# Minibinder design against an NTF2 family protein

The site on this nuclear transport factor 2 (NTF2) family protein from Actinomycetota poses a mixed chemical problem. Its strands and loops set hydrophobic side chains among acids, histidines and exposed backbone, so a binder has to cover oily surface without stranding polar groups. The structures and binding effects described here are computed rather than measured, and may be mistaken.

Target sequence: MAEAHEEIRNLLGRYCEAMDGADWPAVGALFARARLTEEHGHVVAEGAEAVQALYEGGTRLQDGSPGTRHVTSGSIIDLDPDGRGASVRSSYVVLQAAPGLPLQPIISGRYRDRFAPGPDGWHFTERCFLVDQVGDLSHHLTYTLDL

Starting binder, a helical minibinder of 66 residues: MTKEEKLAKLESLIVQAKQSKSKEEKKELLQQANDLIDEMQPYVNDPEVMINVMQYYLLIVIVRQQ

Predicted structure:
Amino acid sequence: MAEAHEEIRNLLGRYCEAMDGADWPAVGALFARARLTEEHGHVVAEGAEAVQALYEGGTRLQDGSPGTRHVTSGSIIDLDPDGRGASVRSSYVVLQAAPGLPLQPIISGRYRDRFAPGPDGWHFTERCFLVDQVGDLSHHLTYTLDL
Amino acid sequence: MTKEEKLAKLESLIVQAKQSKSKEEKKELLQQANDLIDEMQPYVNDPEVMINVMQYYLLIVIVRQQ
């Protein structure tokens, strides 16, 4: 019980660390047996290769770094009664700073995550991201449309 | 419609929604954009498509807030 909670919390933390370090292979590996979905249930990417390509192709770097700090908080971990999985509800904020860009929140929202135990420990099976507020994403994402 | 044509229409819908002065028209255009994202599910294993789809989804959120 406590061991599963700690493994799951570490996975939540590893996502933040990998994203902020632009370690796209590590981001992909976290979701090797998972799908990324958005709030309407659409699958955005599935598996390590697709997830890595999504984040690597979609993230701007500022002198080699995204300049971001992903903060996950308020995680509510519910283990399935049969021991075959877990659900986690989290809040997130991404902060960004870069040369000429003061530290600011750029997006906030919620994760709805699923996990399962496997031979090498717990692992993601789904991350559903929900977007609640958006600030200035233009220095973080690769889109060029002026909004 | 090809995947390229769907992506172009998706961008066009978002641009039209940004430019709209009507709350009702903006809502309809953004809903059409979301419906088109549904049609992109067969391309989930095509990273070039899905990078764009994810970014357009986020642009929909931005335009909705404006």

Each variant is compared with the parent sequence, meaning the best design so far. All mutations are in the binder.

1. Lys18 to Gln. Binding-wise, this variant is predicted to be essentially unchanged. Lys18, in helix 1, lies against the target's terminal Leu147, whereas the shorter Gln finds no steady partner. That contact seems dispensable in the starting design, and the parent stands.

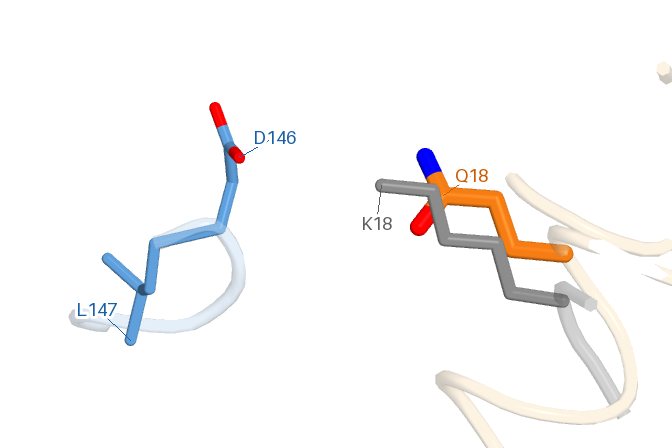
Lys18 to Gln beside target Asp146 and Leu147, with the old side chain gray, the new one orange and the target's residues blue. Dashes in these pictures mark polar contacts in a single prediction; the description keeps to bonds found in a majority of the models.

2. Val44 to Tyr. The variant's engagement with the target likely fades. Val44, in helix 2, rests on the target's Val43 and Ala45, and with Tyr the binder has no reliable placement. A large ring may not fit where small hydrophobic groups meet, though the uncertain structure cannot confirm this. Val stays.

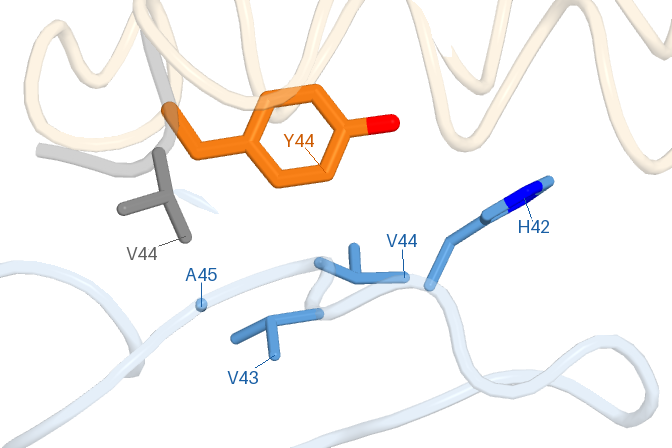
Val44 to Tyr laid onto the parent's pose, with target His42, Val43, Val44 and Ala45.

3. Tyr57 to Lys. With Lys in place, the target is predicted to be engaged about as well as by the parent. In helix 3, Tyr57 lies against target Glu38 and Phe129. Lys gives up Phe129 but forms a salt bridge with Glu38, while binder Leu58 picks up target Val131 and Leu137. The gains and loss appear to cancel, and Tyr is retained.

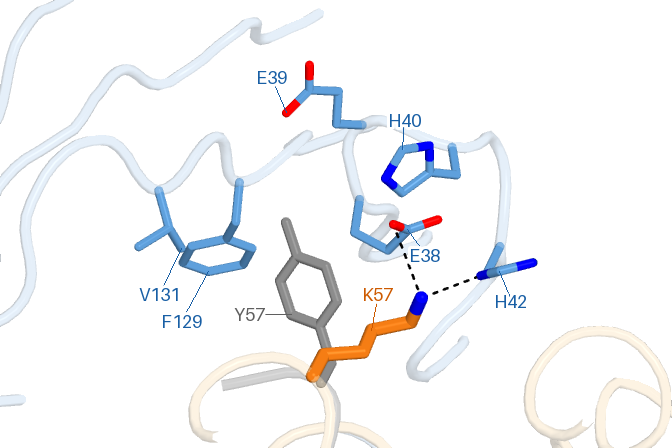
Tyr57 to Lys among target Glu38, Glu39, His40, His42, Phe129 and Val131.

4. Asn45 to Gln. Basically, this mutation pushes predicted binding upward. Asn45, in helix 2, has no steady contact, and Gln only grazes target Glu46. The whole binder shifts, however: its Asn34 gains a hydrogen bond to target His42 and its Met50 reaches target Ala45 and Ala50, while some packing on His42, Ala53 and Leu145 is lost. The benefit may lie in this reseating. Gln45 enters the parent sequence.

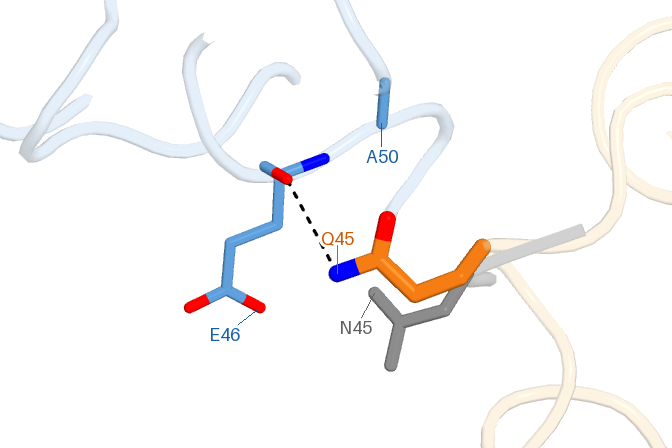
Asn45 to Gln near target Glu46 and Ala50.

5. Gln55 to Ile. Carrying Ile here, the binder is expected to attach less firmly. Gln55, in helix 3, packs against target Tyr143. Ile keeps that contact and adds Thr142, but the binder moves, and helix 2 loses hydrogen bonds to target His42 and the Val43 backbone. The extra hydrophobic contact apparently does not repay those losses, so Gln stays.

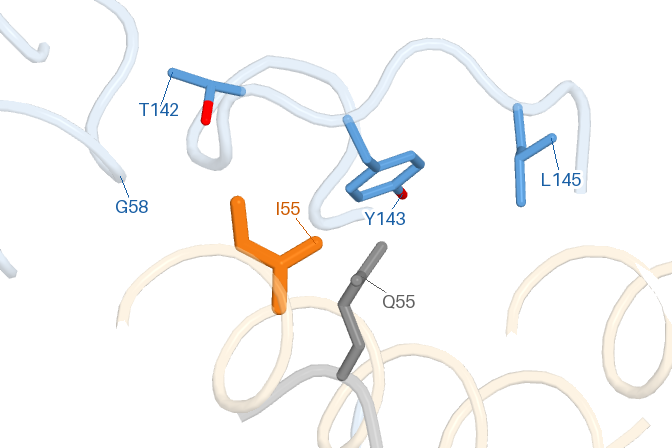
Gln55 to Ile with target Gly58, Thr142, Tyr143 and Leu145.

6. Met50 to Gln. In terms of predicted binding, the variant is improved. Met50, in the loop before helix 3, touches target Ala45, Ala50 and Leu54, while Gln makes no lasting contact. Elsewhere, binder Asn34 moves its hydrogen bond from target His42 to His40, and Glu11 replaces Lys18 against target Leu147. Releasing the loop may let the helices settle better, though the local contacts do not explain the gain. Gln50 is carried forward.

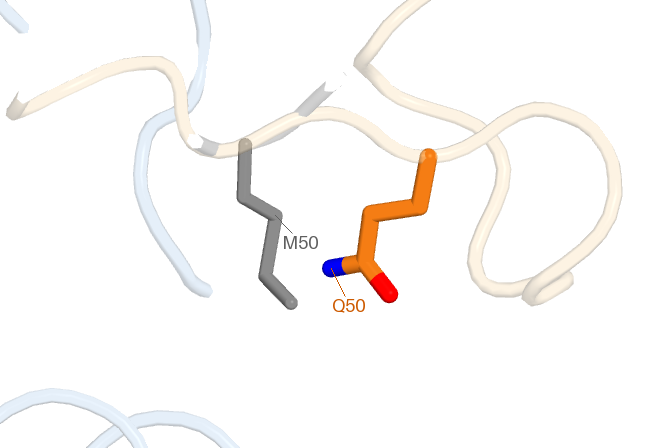
Met50 to Gln, with the old binder laid onto the new pose and no target residue near enough to draw.

7. Tyr43 to Asn. Engagement with the target likely remains steady. Neither side chain at this helix 2 position holds a contact with the target, which probably explains the indifference. Binder Val53 newly meets target Val43, to no evident benefit, and the parent is kept.

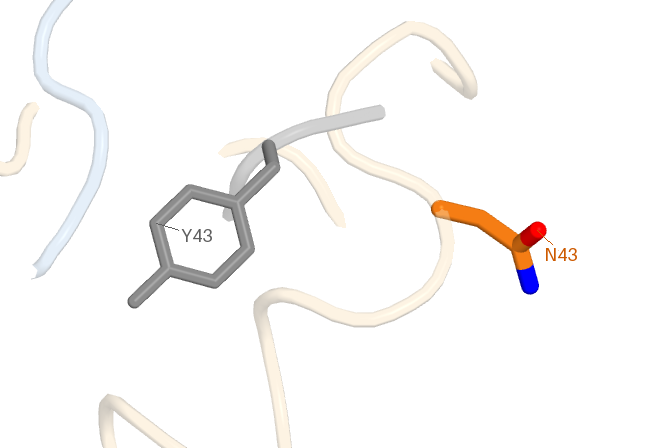
Tyr43 to Asn, shown with the old binder on the new pose and no target residue in range.

8. Ile37 to Lys. With this mutation, the modelled target is engaged less well than by the parent. Ile37, in helix 2, packs against target His42. Lys still does so, and adds a hydrogen bond to it and a salt bridge with target Glu38, while binder Asn52 loses target Tyr143. The new polar bonds may not cover the cost of stripping water from a charge and giving up a branched hydrophobe. Ile stays.

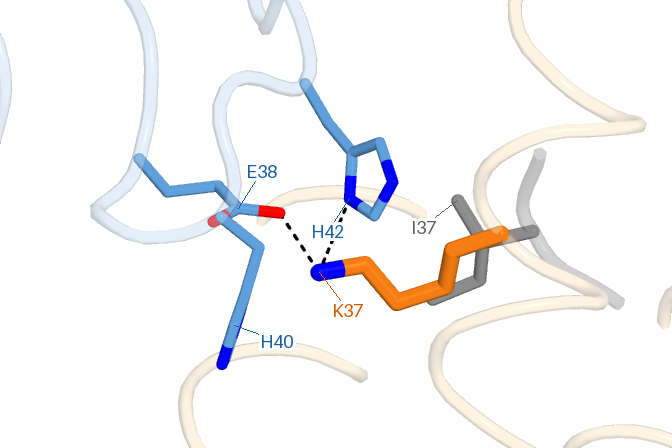
Ile37 to Lys beside target Glu38, His40 and His42.

9. Gln65 to Arg. This mutation pushes predicted binding sharply downward. Gln65, at the end of helix 3, hydrogen bonds to the backbone of target Asp132. Arg merely brushes Asp132, Gln133 and Val134, and binder Asn34 also loses target His40. An amide matched to exposed backbone seems worth more than a positive charge near an acid. The mutation is dropped.

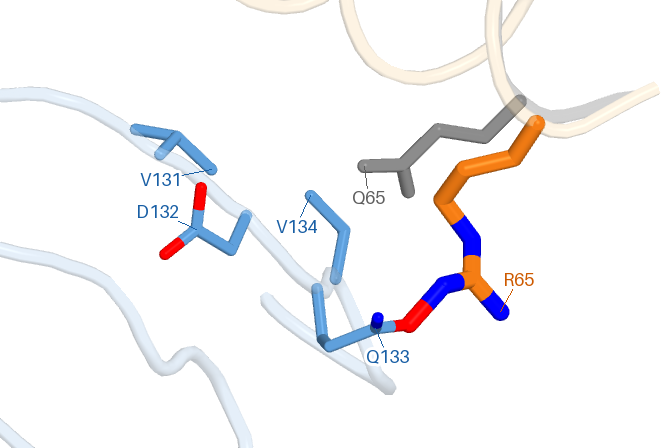
Gln65 to Arg along target Val131, Asp132, Gln133 and Val134.

10. Asp38 to His. Carrying His, the binder is predicted to attach less firmly. Both side chains only skim target His42 from helix 2, so direct contacts say little. Binder Asn34 reverts from target His40 to His42, and Lys18 takes over from Glu11 at target Leu147. This partly undoes the rearrangement seen with Gln50, which may account for the loss. Asp stays.

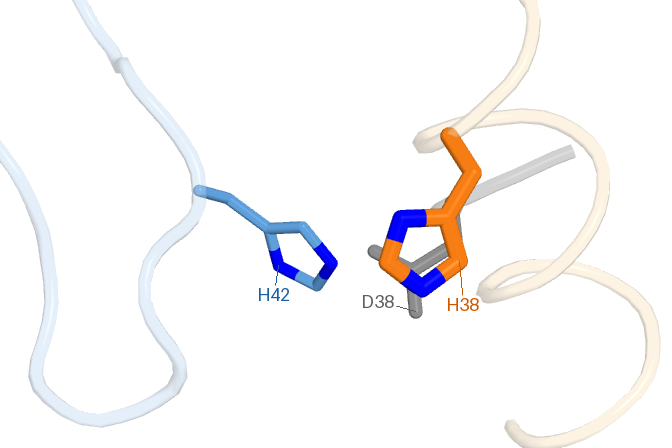
Asp38 to His next to target His42.

11. Gln45 to Tyr. Binding-wise, the variant is predicted to be improved. Gln45 has no steady partner in the current parent, whereas Tyr both packs against target Glu46 and hydrogen bonds to it. Glutamate offers a nonpolar stem and a polar tip, and a ring bearing a hydroxyl plausibly suits both. Tyr45 joins the parent sequence.

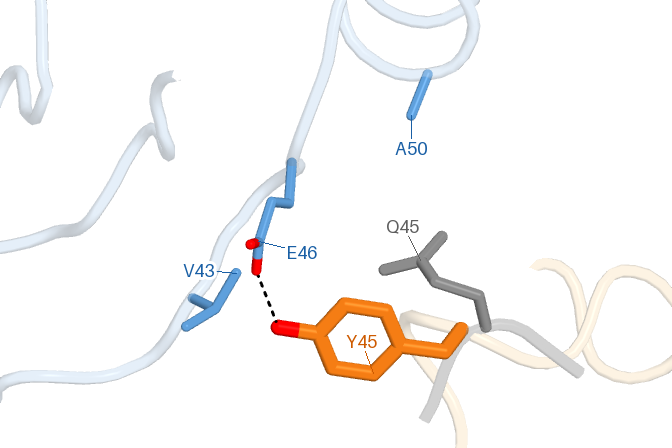
Gln45 to Tyr with target Val43, Glu46 and Ala50.

12. Ile14 to Val. The variant's engagement with the target likely weakens. Ile14, in helix 1, packs against target Leu147, which Val, one carbon shorter, hardly reaches. Binder Glu11 and Val15 lose Leu147 too, and Lys18 trades its salt bridge with target Asp146 for packing on Leu147. The target's tail seems less well held, and Ile is retained.

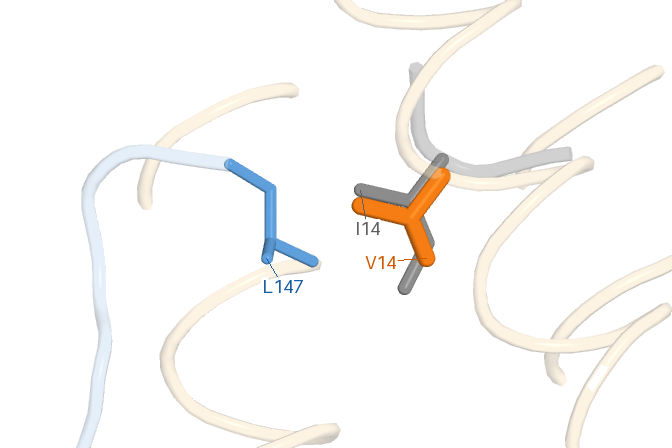
Ile14 to Val facing target Leu147.

13. Asn52 to His. With His in place, the target is predicted to be engaged far less well than by the parent. Asn52, in the loop before helix 3, lies against target Tyr143, and His loses that contact. Binder Tyr45 also stops packing on target Glu46, and the Lys18 salt bridge with target Asp146 disappears. Such scattered losses suggest that the compact Asn helps position the helices. It stays.

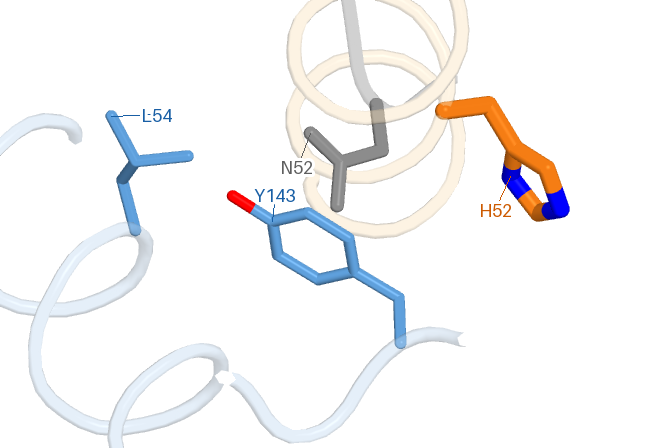
Asn52 to His near target Leu54 and Tyr143.

14. Ile37 to Ala. This mutation drives predicted binding steeply downward. Ala removes most of the side chain that lies against target His42, and no dependable bound arrangement emerges. Taken with the Lys variant, this suggests a need for hydrophobic bulk, whether to cover the histidine or to support the binder's own fold. The parent stands.

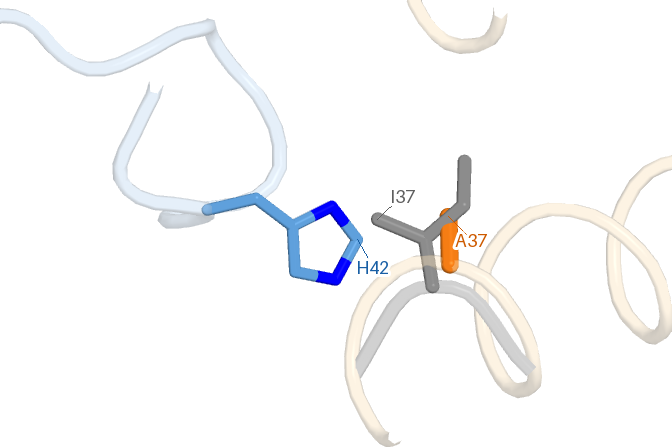
Ile37 to Ala placed on the parent's pose, beside target His42.

15. Ile14 to Leu. Carrying Leu, the binder is expected to attach with about equal firmness. Leu matches Ile in size and keeps the contact with target Leu147. Binder Lys18 again exchanges its salt bridge with target Asp146 for packing on Leu147, so that loss alone is unlikely to explain the Val result. With no gain, Ile stays.

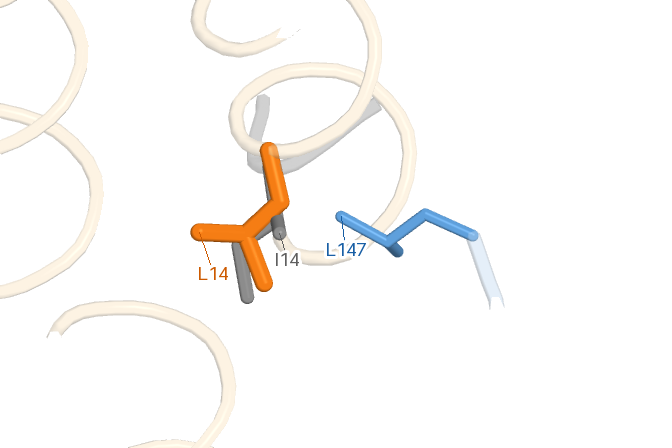
Ile14 to Leu against target Leu147.

16. Ile14 to Phe. The variant's predicted binding is severely impaired. Unlike Ile, Phe has no steady contact with target Leu147. Binder Glu11 and Val15 lose that residue as well, and Asn34 loses its hydrogen bond to target His40. With Val apparently too short and Phe too bulky, the position seems to select for size. Phe is not kept.

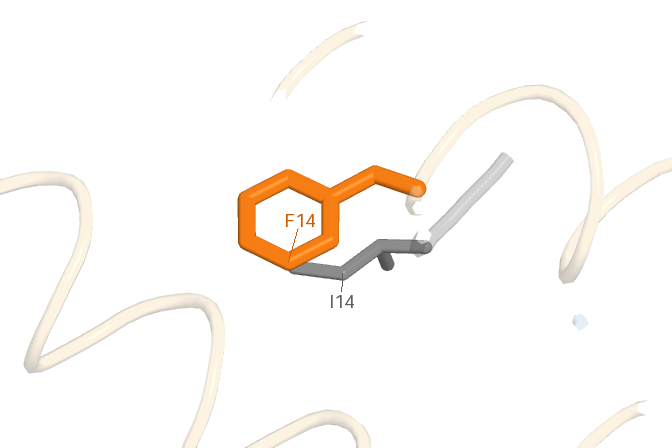
Ile14 to Phe, with the old binder laid onto the new pose and no target residue close enough to show.

The best design is variant 11, which differs from the start by Asn45 to Tyr (by way of Gln) and Met50 to Gln. It is predicted to bind far better than the starting design, and its interface is modelled with confidence.

Final sequence: MTKEEKLAKLESLIVQAKQSKSKEEKKELLQQANDLIDEMQPYVYDPEVQINVMQYYLLIVIVRQQ

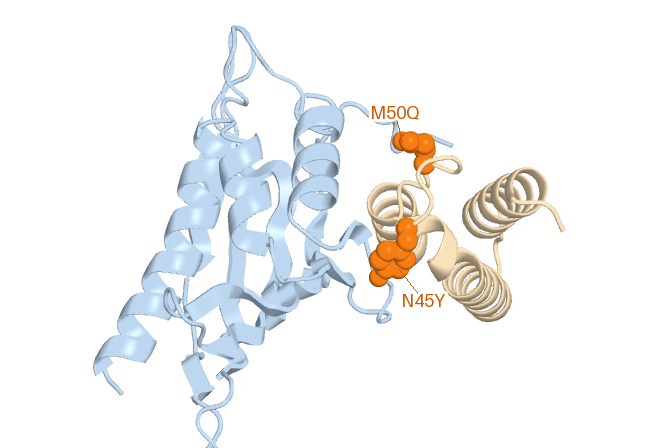
The final complex, with the target pale blue, the binder pale orange and the side chains that differ from the start as orange spheres.

For this target, the predictions favor medium-sized aliphatic side chains at the packing positions: Ile or Leu at binder position 14 against target Leu147, Ile37 against His42, and the smaller Val44 against Val43. In helix 3, Met54, Leu58, Leu59, Val61 and Ile62 cover target Phe129, Val131, Val134, Leu145 and Leu147, although they were not mutated.

The favored polar contacts are binder Tyr45 with target Glu46 and Gln65 with the Asp132 backbone. Binder Asn52 and Gln55 are preferred beside target Tyr143, as are Asp over His at 38 and Gln over Met at 50. Positions 18, 43 and 57 each tolerate the one substitution tried.

The predictions argue against aromatic rings at 14, 44 and 52, smaller side chains at 14 and 37, and Ile at 55. They also disfavor a positive charge at 37 or 65, even with a target acid close by.